# Shaping a minibinder against Peptidase P60

The starting design is a 92-residue, largely helical minibinder that lies against Peptidase P60 from Hyphomicrobiales, with two helices and its N-terminal segment making most of the contact. All structures and binding outcomes here are computed, and none comes from an experiment.

Target sequence, possibly a single domain: MMDRADPARVIAVARSFLATPYRHQASCPGAGADCLGLVRAVWRDIVGPEPEGFRAYARDWAETLGEERLMDLARRHLLPRSGAAEPGDILLLRWRRGLPASHLVILCGPSVIIHAADPVGVVAVPLGPWKKRIAGVFSFPARSVPRHPS

Starting design: MEEYVITDESFREALKLFAKALGDKELLKLVEKSDSIDEPFDYFIDIEYAENFNDEYRERIRKKLEEKAKNNPAVRYLIKLFEEQIKYKRKQ

Predicted starting complex, target first:
Amino acid sequence: MMDRADPARVIAVARSFLATPYRHQASCPGAGADCLGLVRAVWRDIVGPEPEGFRAYARDWAETLGEERLMDLARRHLLPRSGAAEPGDILLLRWRRGLPASHLVILCGPSVIIHAADPVGVVAVPLGPWKKRIAGVFSFPARSVPRHPS
Amino acid sequence: MEEYVITDESFREALKLFAKALGDKELLKLVEKSDSIDEPFDYFIDIEYAENFNDEYRERIRKKLEEKAKNNPAVRYLIKLFEEQIKYKRKQ
């Protein structure tokens, strides 16, 4: 199990991206980002080079064909968390049962999330309205030393 | 007001404006009576507007909120969520 990134650092980086305009498939803090693009930008700052799967997913929008592609991406690259969400965590949201999970947000305080929201951009909003829509809780991994195969 | 911060208060005001535009008396009642925005938001997200919603109805709602949306990021935020509901319904 990999260690998670420092939650305080995650929050500080996410806050630094506030007011970035919304732009579909973008991951350029200050210039444009979508919901995955925000997570990708935080990843690059905290973890390092982003996995190729993030770029591949960004080319294919998550809402197509009812597939759980964003959930699969999150499970593949982020650290699943058990228990209650804590500041610094990434929350994966689902609109309704039967639909794929389709939004990523970052919990940046006990009751505040930050996400890239079309058309307003990277914004801070209350957590409360989204609590019942949390489909998964994840954290960013810490930078790790490469493992040696035996 | 900072465009990138949507507070509980601004969110509540936007839900109230939306309730009035929709003519939804139950949503308006929830916005005015609830201690938090959680319950009226749950109602807003869960209600099946798609039954009575077509392109003309959607455009009327957008037009009623257009001036408020110019200077109110919470209104723009809710308009997008309203439109996402229809998008998901059409894909099913």

Binder Y4 and I6 form backbone hydrogen bonds with target strand residue A124. The binder's third helix sets I37 and F41 against target P129, while its D42 and D46 pair with basic residues on the target's short helix. The fifth helix brings Y77 to target H115 and W130, and L81 and Y88 to target W95.

Each variant is built on the current lead and compared with it. Substitutions always refer to the binder.

## 1. Y49D and K80A

Q: What follows from Y49D in a loop and K80A in the fifth helix?

A: Predicted binding is improved, and this variant becomes the current lead. Position 49 has no lasting contact either way. Alanine gives up the salt bridge from binder K80 to target D118 and only grazes that loop, while binder Y77 gains contact with target V123. A small residue may let the helix settle better, though Y49D could also contribute.

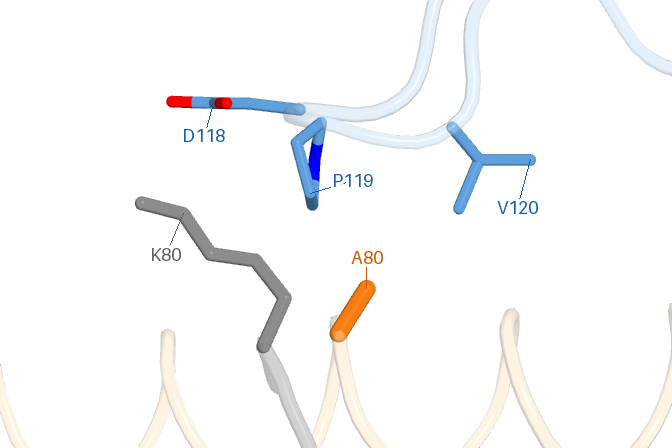
K80A beside target D118, P119 and V120, with the old side chain gray, the new one orange and target residues blue. Throughout, dashed lines are the polar contacts of just the one model drawn; a bond that most other predictions lack is treated as absent in the text.

## 2. A80K and Q92Y

Q: How does A80K fare alongside Q92Y at the C-terminus?

A: The variant ranks worse and is dropped. Lysine restores the salt bridge to target D118, but binder Y77 loses target V123. Tyrosine 92 also lacks the glutamine's contact with target L99. Regaining a charge pair does not guarantee a better design.

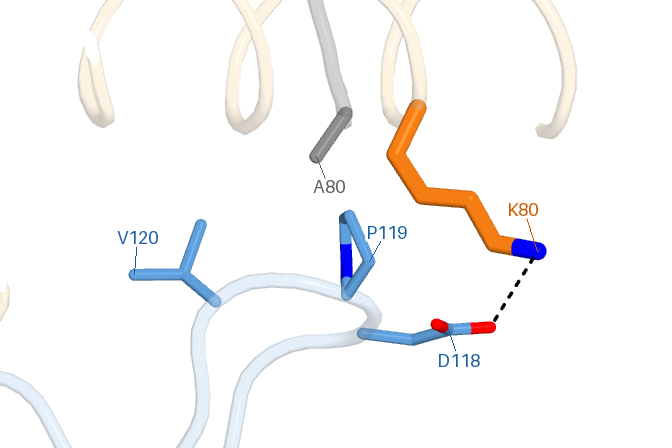
A80K beside target D118, P119 and V120.

## 3. I6Y and F41Y

Q: What do two tyrosines, I6Y and F41Y, do?

A: The pair is predicted to be damaging and is not kept. Binder Y6 retains its backbone bond and adds contact with target V123. Binder Y41 hydrogen-bonds to target W130 but loses the phenylalanine's packing against W130 and R133. Binder Y4, D8 and F11 each lose a contact, suggesting that the added bulk shifts the N-terminal region.

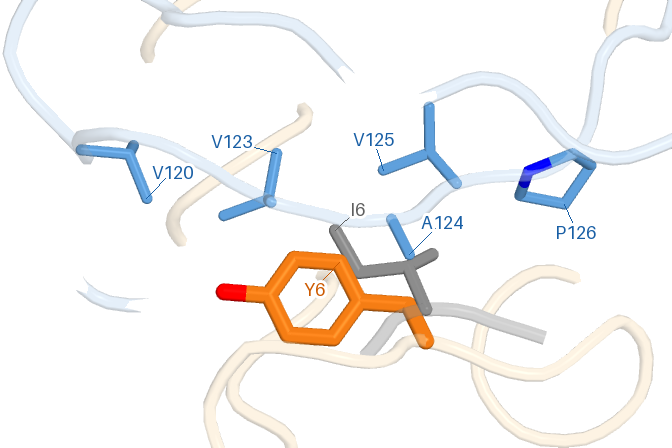
I6Y near target V123, A124, V125 and P126.

## 4. I6L, F11Y, D42A and R76L

Q: What happens with I6L, F11Y, D42A and R76L together?

A: The variant ranks far worse and is discarded. In the current lead, binder I6 and F11 cover target V125, P126 and P129, binder D42 pairs with target K132 and R133, and binder R76 brushes target V120. The variant cannot be placed reliably on the target, so its contacts cannot reveal a cause.

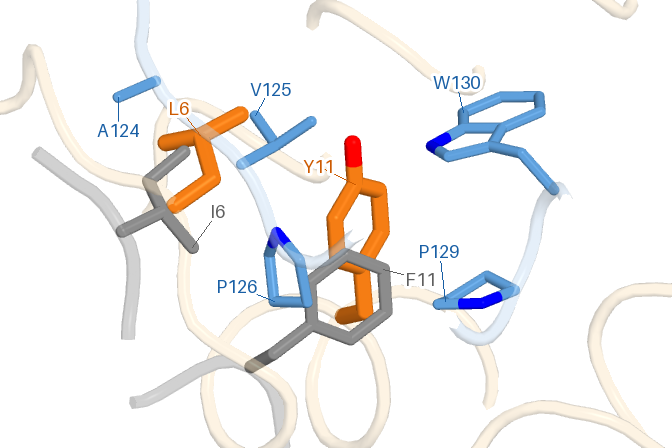
I6L and F11Y near target A124, V125, P126, P129 and W130.

## 5. Y4R and D38N

Q: What is the effect of Y4R with D38N?

A: Both are predicted to be tolerated, with about the same rank, and the current lead stays. Binder R4 loses contact with target L18 and V123 but keeps A19 and the backbone bond to A124. Binder N38 meets target G128 as aspartate did. At position 4, the backbone may matter more than the ring.

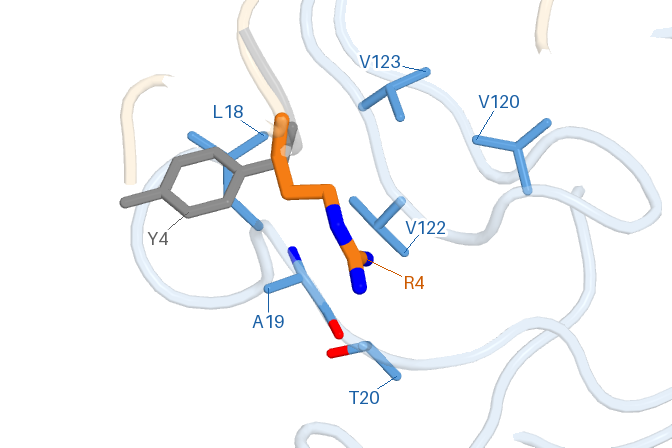
Y4R near target L18, A19, V122 and V123.

## 6. L81F and Y88R

Q: How do L81F and Y88R affect the fifth helix?

A: Predicted binding is reduced, so neither is kept. Binder F81 touches target W95 and W130, as leucine did. Binder R88 keeps target W95 but loses L99 and the hydrogen bond to S102. Crowding by the new ring, or a positive charge near target R96, could be responsible.

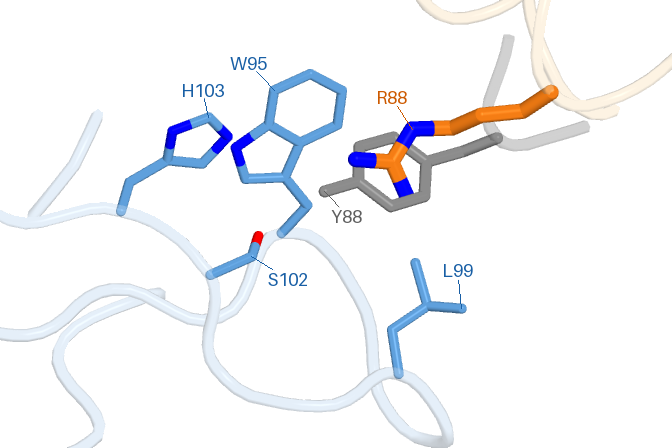
Y88R near target W95, L99 and S102.

## 7. Y4F, D8W, F41H and E48D

Q: What comes of combining Y4F, D8W, F41H and E48D?

A: This variant ranks worse and is set aside. Binder F4 loses target V123, while positions 8 and 48 keep their partners. The clearest change is binder H41, which only skims target P129, where phenylalanine covered P129, W130 and R133. A smaller, polar ring plausibly fills this site poorly.

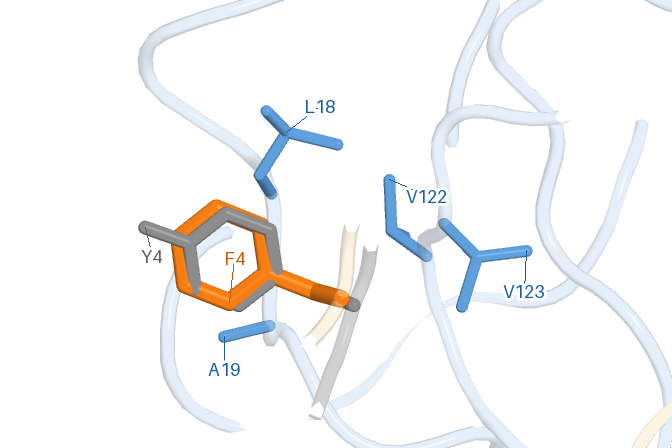
Y4F near target L18, A19, V122 and V123.

## 8. Y4R and A80R

Q: What about two arginines, Y4R and A80R?

A: Predicted binding is greatly reduced, and the current lead stands. Binder R4 keeps its backbone bond. Binder R80 forms a salt bridge with target D118, and binder Y77 again loses target V123. Since Y4R was tolerated in variant 5, A80R is the likelier cause, perhaps by propping the helix away.

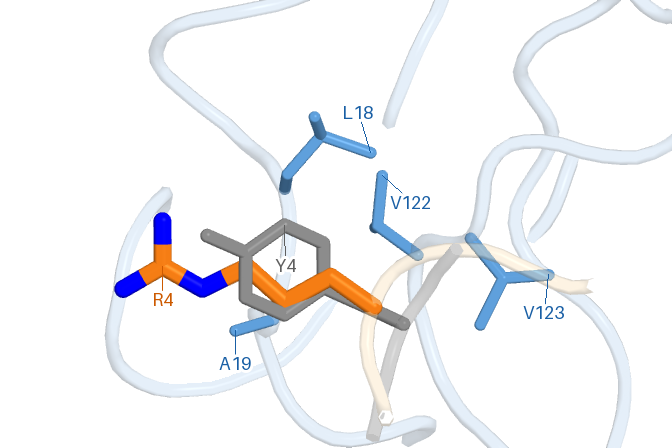
Y4R beside target L18, A19, V122 and V123.

## 9. D42M and R76E

Q: Where do D42M and R76E leave the design?

A: It ranks far worse, and both are dropped. Binder M42 still touches target K132 but cannot form salt bridges with K132 and R133. Binder E76 reverses a charge and lies against nonpolar target V120. Either could be costly; variant 4 also changed both positions, so it cannot separate them.

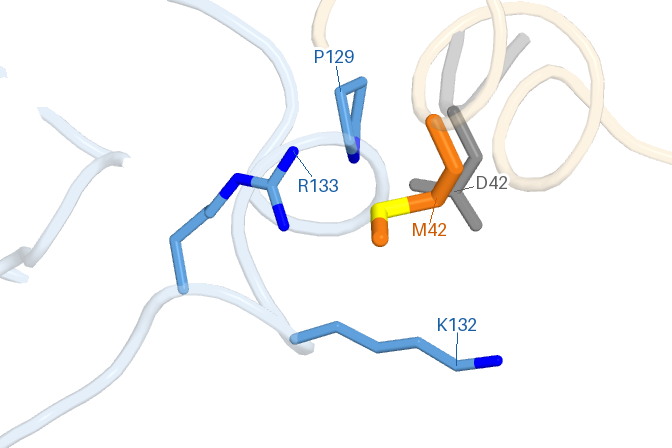
D42M near target P129, K132 and R133.

## 10. A80E and E84R

Q: What results from A80E with E84R?

A: The pair is predicted to be highly damaging and is discarded. Binder E80 puts a negative charge beside target D118, and binder R84 loses the glutamate's contact with target W95. Long side chains of either charge at position 80 have now accompanied losses, which suggests that size matters there.

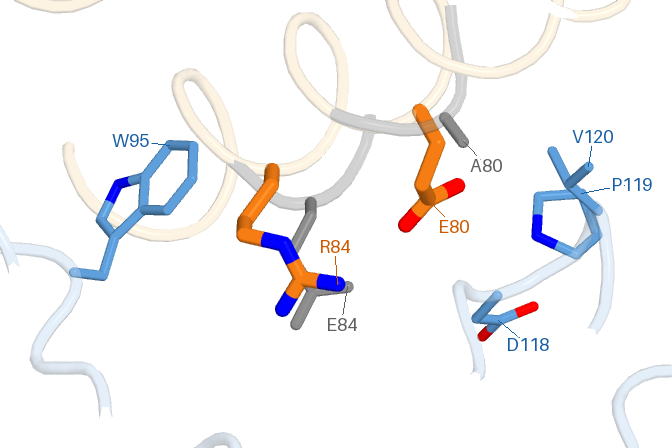
A80E and E84R near target W95, D118, P119 and V120.

## 11. Y88E and K89Y

Q: How does the design respond to Y88E and K89Y?

A: Predicted binding is essentially unchanged, and the current lead remains. Binder E88 keeps target W95 but loses L99 and S102. Replacing binder K89 removes a positive charge beside target R96, and binder K87 gains a salt bridge with target D118. Gains and losses may cancel.

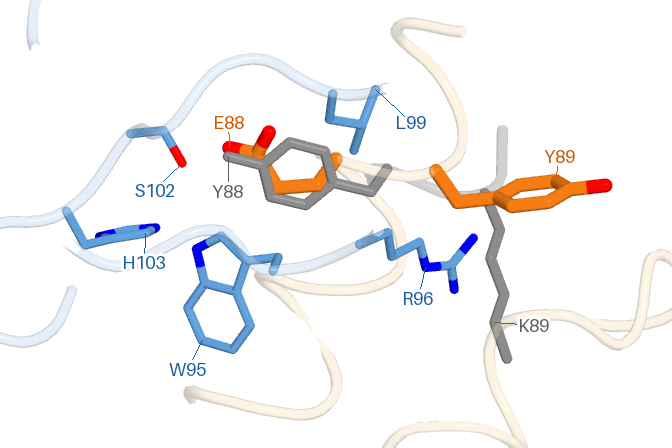
Y88E and K89Y near target W95, R96, L99 and S102.

## 12. D38E and F41W

Q: What do D38E and F41W do in the third helix?

A: The pair is predicted to be advantageous and becomes the current lead. The longer binder E38 reaches target K131 to form a salt bridge. Binder W41 trades contact with target W130 and R133 for W95, and hydrogen-bonds to the backbone of target P129, a bond phenylalanine cannot make. Binder D46 also regains its salt bridge with target R133. Either substitution, or both, may drive the gain.

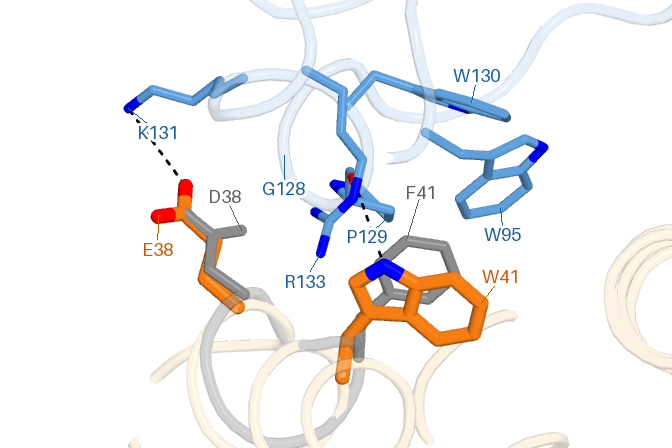
F41W and D38E near target W95, G128, P129 and K131.

## 13. E48D, Y77N, E84D and Y88F

Q: What follows from E48D, Y77N, E84D and Y88F?

A: The variant ranks far worse and is not kept. Binder N77 loses the tyrosine's hydrogen bonds to target H115 and W130 and most of its packing. The shorter binder D84 loses hydrogen bonds to target W95 and H103. Binder F88 keeps its neighbours, and position 48 stays off the target. Losing the well-embedded Y77 is the likeliest explanation.

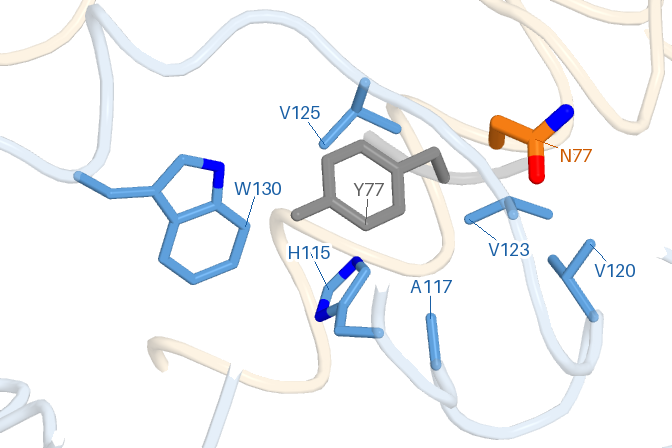
Y77N near target H115, A117, V123, V125 and W130.

## 14. V5Q, E38D, D46G and Y88H

Q: How do V5Q, E38D, D46G and Y88H fare?

A: Predicted binding is reduced, leaving the current lead in place. Binder Q5 makes only glancing contact, D38 still pairs with target K131, and H88 keeps target W95 and L99. Binder G46 loses its salt bridge with target R133, as does binder D42. Glycine may also loosen this helix.

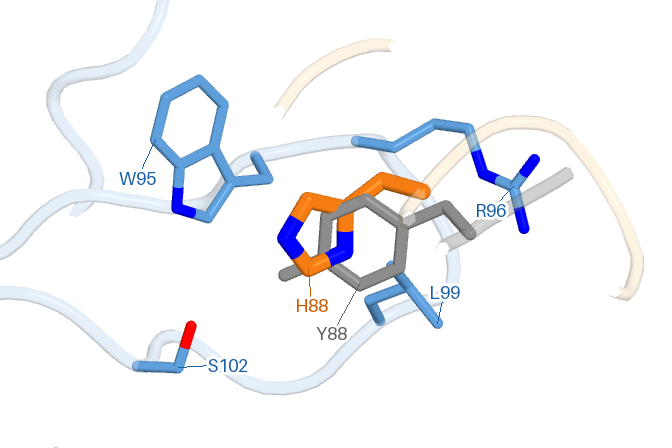
Y88H near target W95, R96, L99 and S102.

## 15. I6V, D42N, E51D and Y88Q

Q: What is the result of I6V, D42N, E51D and Y88Q?

A: The variant ranks better, and all four are carried forward. Binder V6 keeps the isoleucine's contacts, and position 51 stays off the target. Binder N42 still touches target K132 without salt bridges, so that charge appears dispensable here. Binder Q88 adds contact with target R96, and binder Q85 hydrogen-bonds to the backbone of target W95. A closer fit to this loop may outweigh the other contacts lost with target W95.

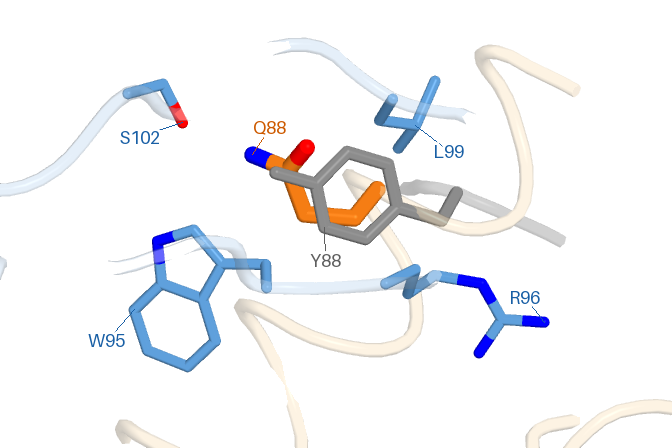
Y88Q near target W95, R96, L99 and S102.

## The final design

Variant 15 is the best overall, ranking far better than the start with a confidently predicted interface. It carries I6V, D38E, F41W, D42N, Y49D, E51D, K80A and Y88Q.

Final sequence: MEEYVVTDESFREALKLFAKALGDKELLKLVEKSDSIEEPWNYFIDIEDADNFNDEYRERIRKKLEEKAKNNPAVRYLIALFEEQIKQKRKQ

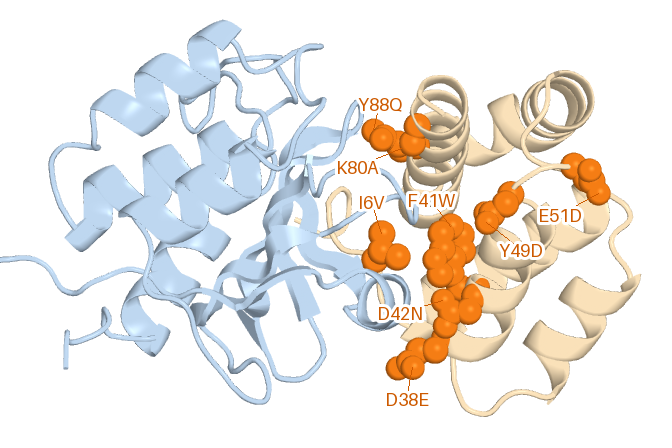
The final complex, with the target pale blue, the binder pale orange and side chains that differ from the start as orange spheres.

## What this target wants

Substitutions always came in groups, so preferences at single positions are inferences. The predictions favor backbone pairing of binder positions 4 and 6 with target A124, with valine or isoleucine at 6. They favor tryptophan at 41 over target P129, flanked by acids at 38 and 46 for target K131 and R133, and aspartate or asparagine at 42.

On the fifth helix, they favor Y77 against target H115 and W130, a small residue at 80, and L81 and E84 beside target W95. Glutamine suits position 88, next to target W95, R96 and L99.

The predictions argue against long charged residues at 80, even those that pair with target D118, and against shrinking Y77 or placing glycine at 46. Replacing both R76 and D42 also fares badly, though their separate roles remain unresolved.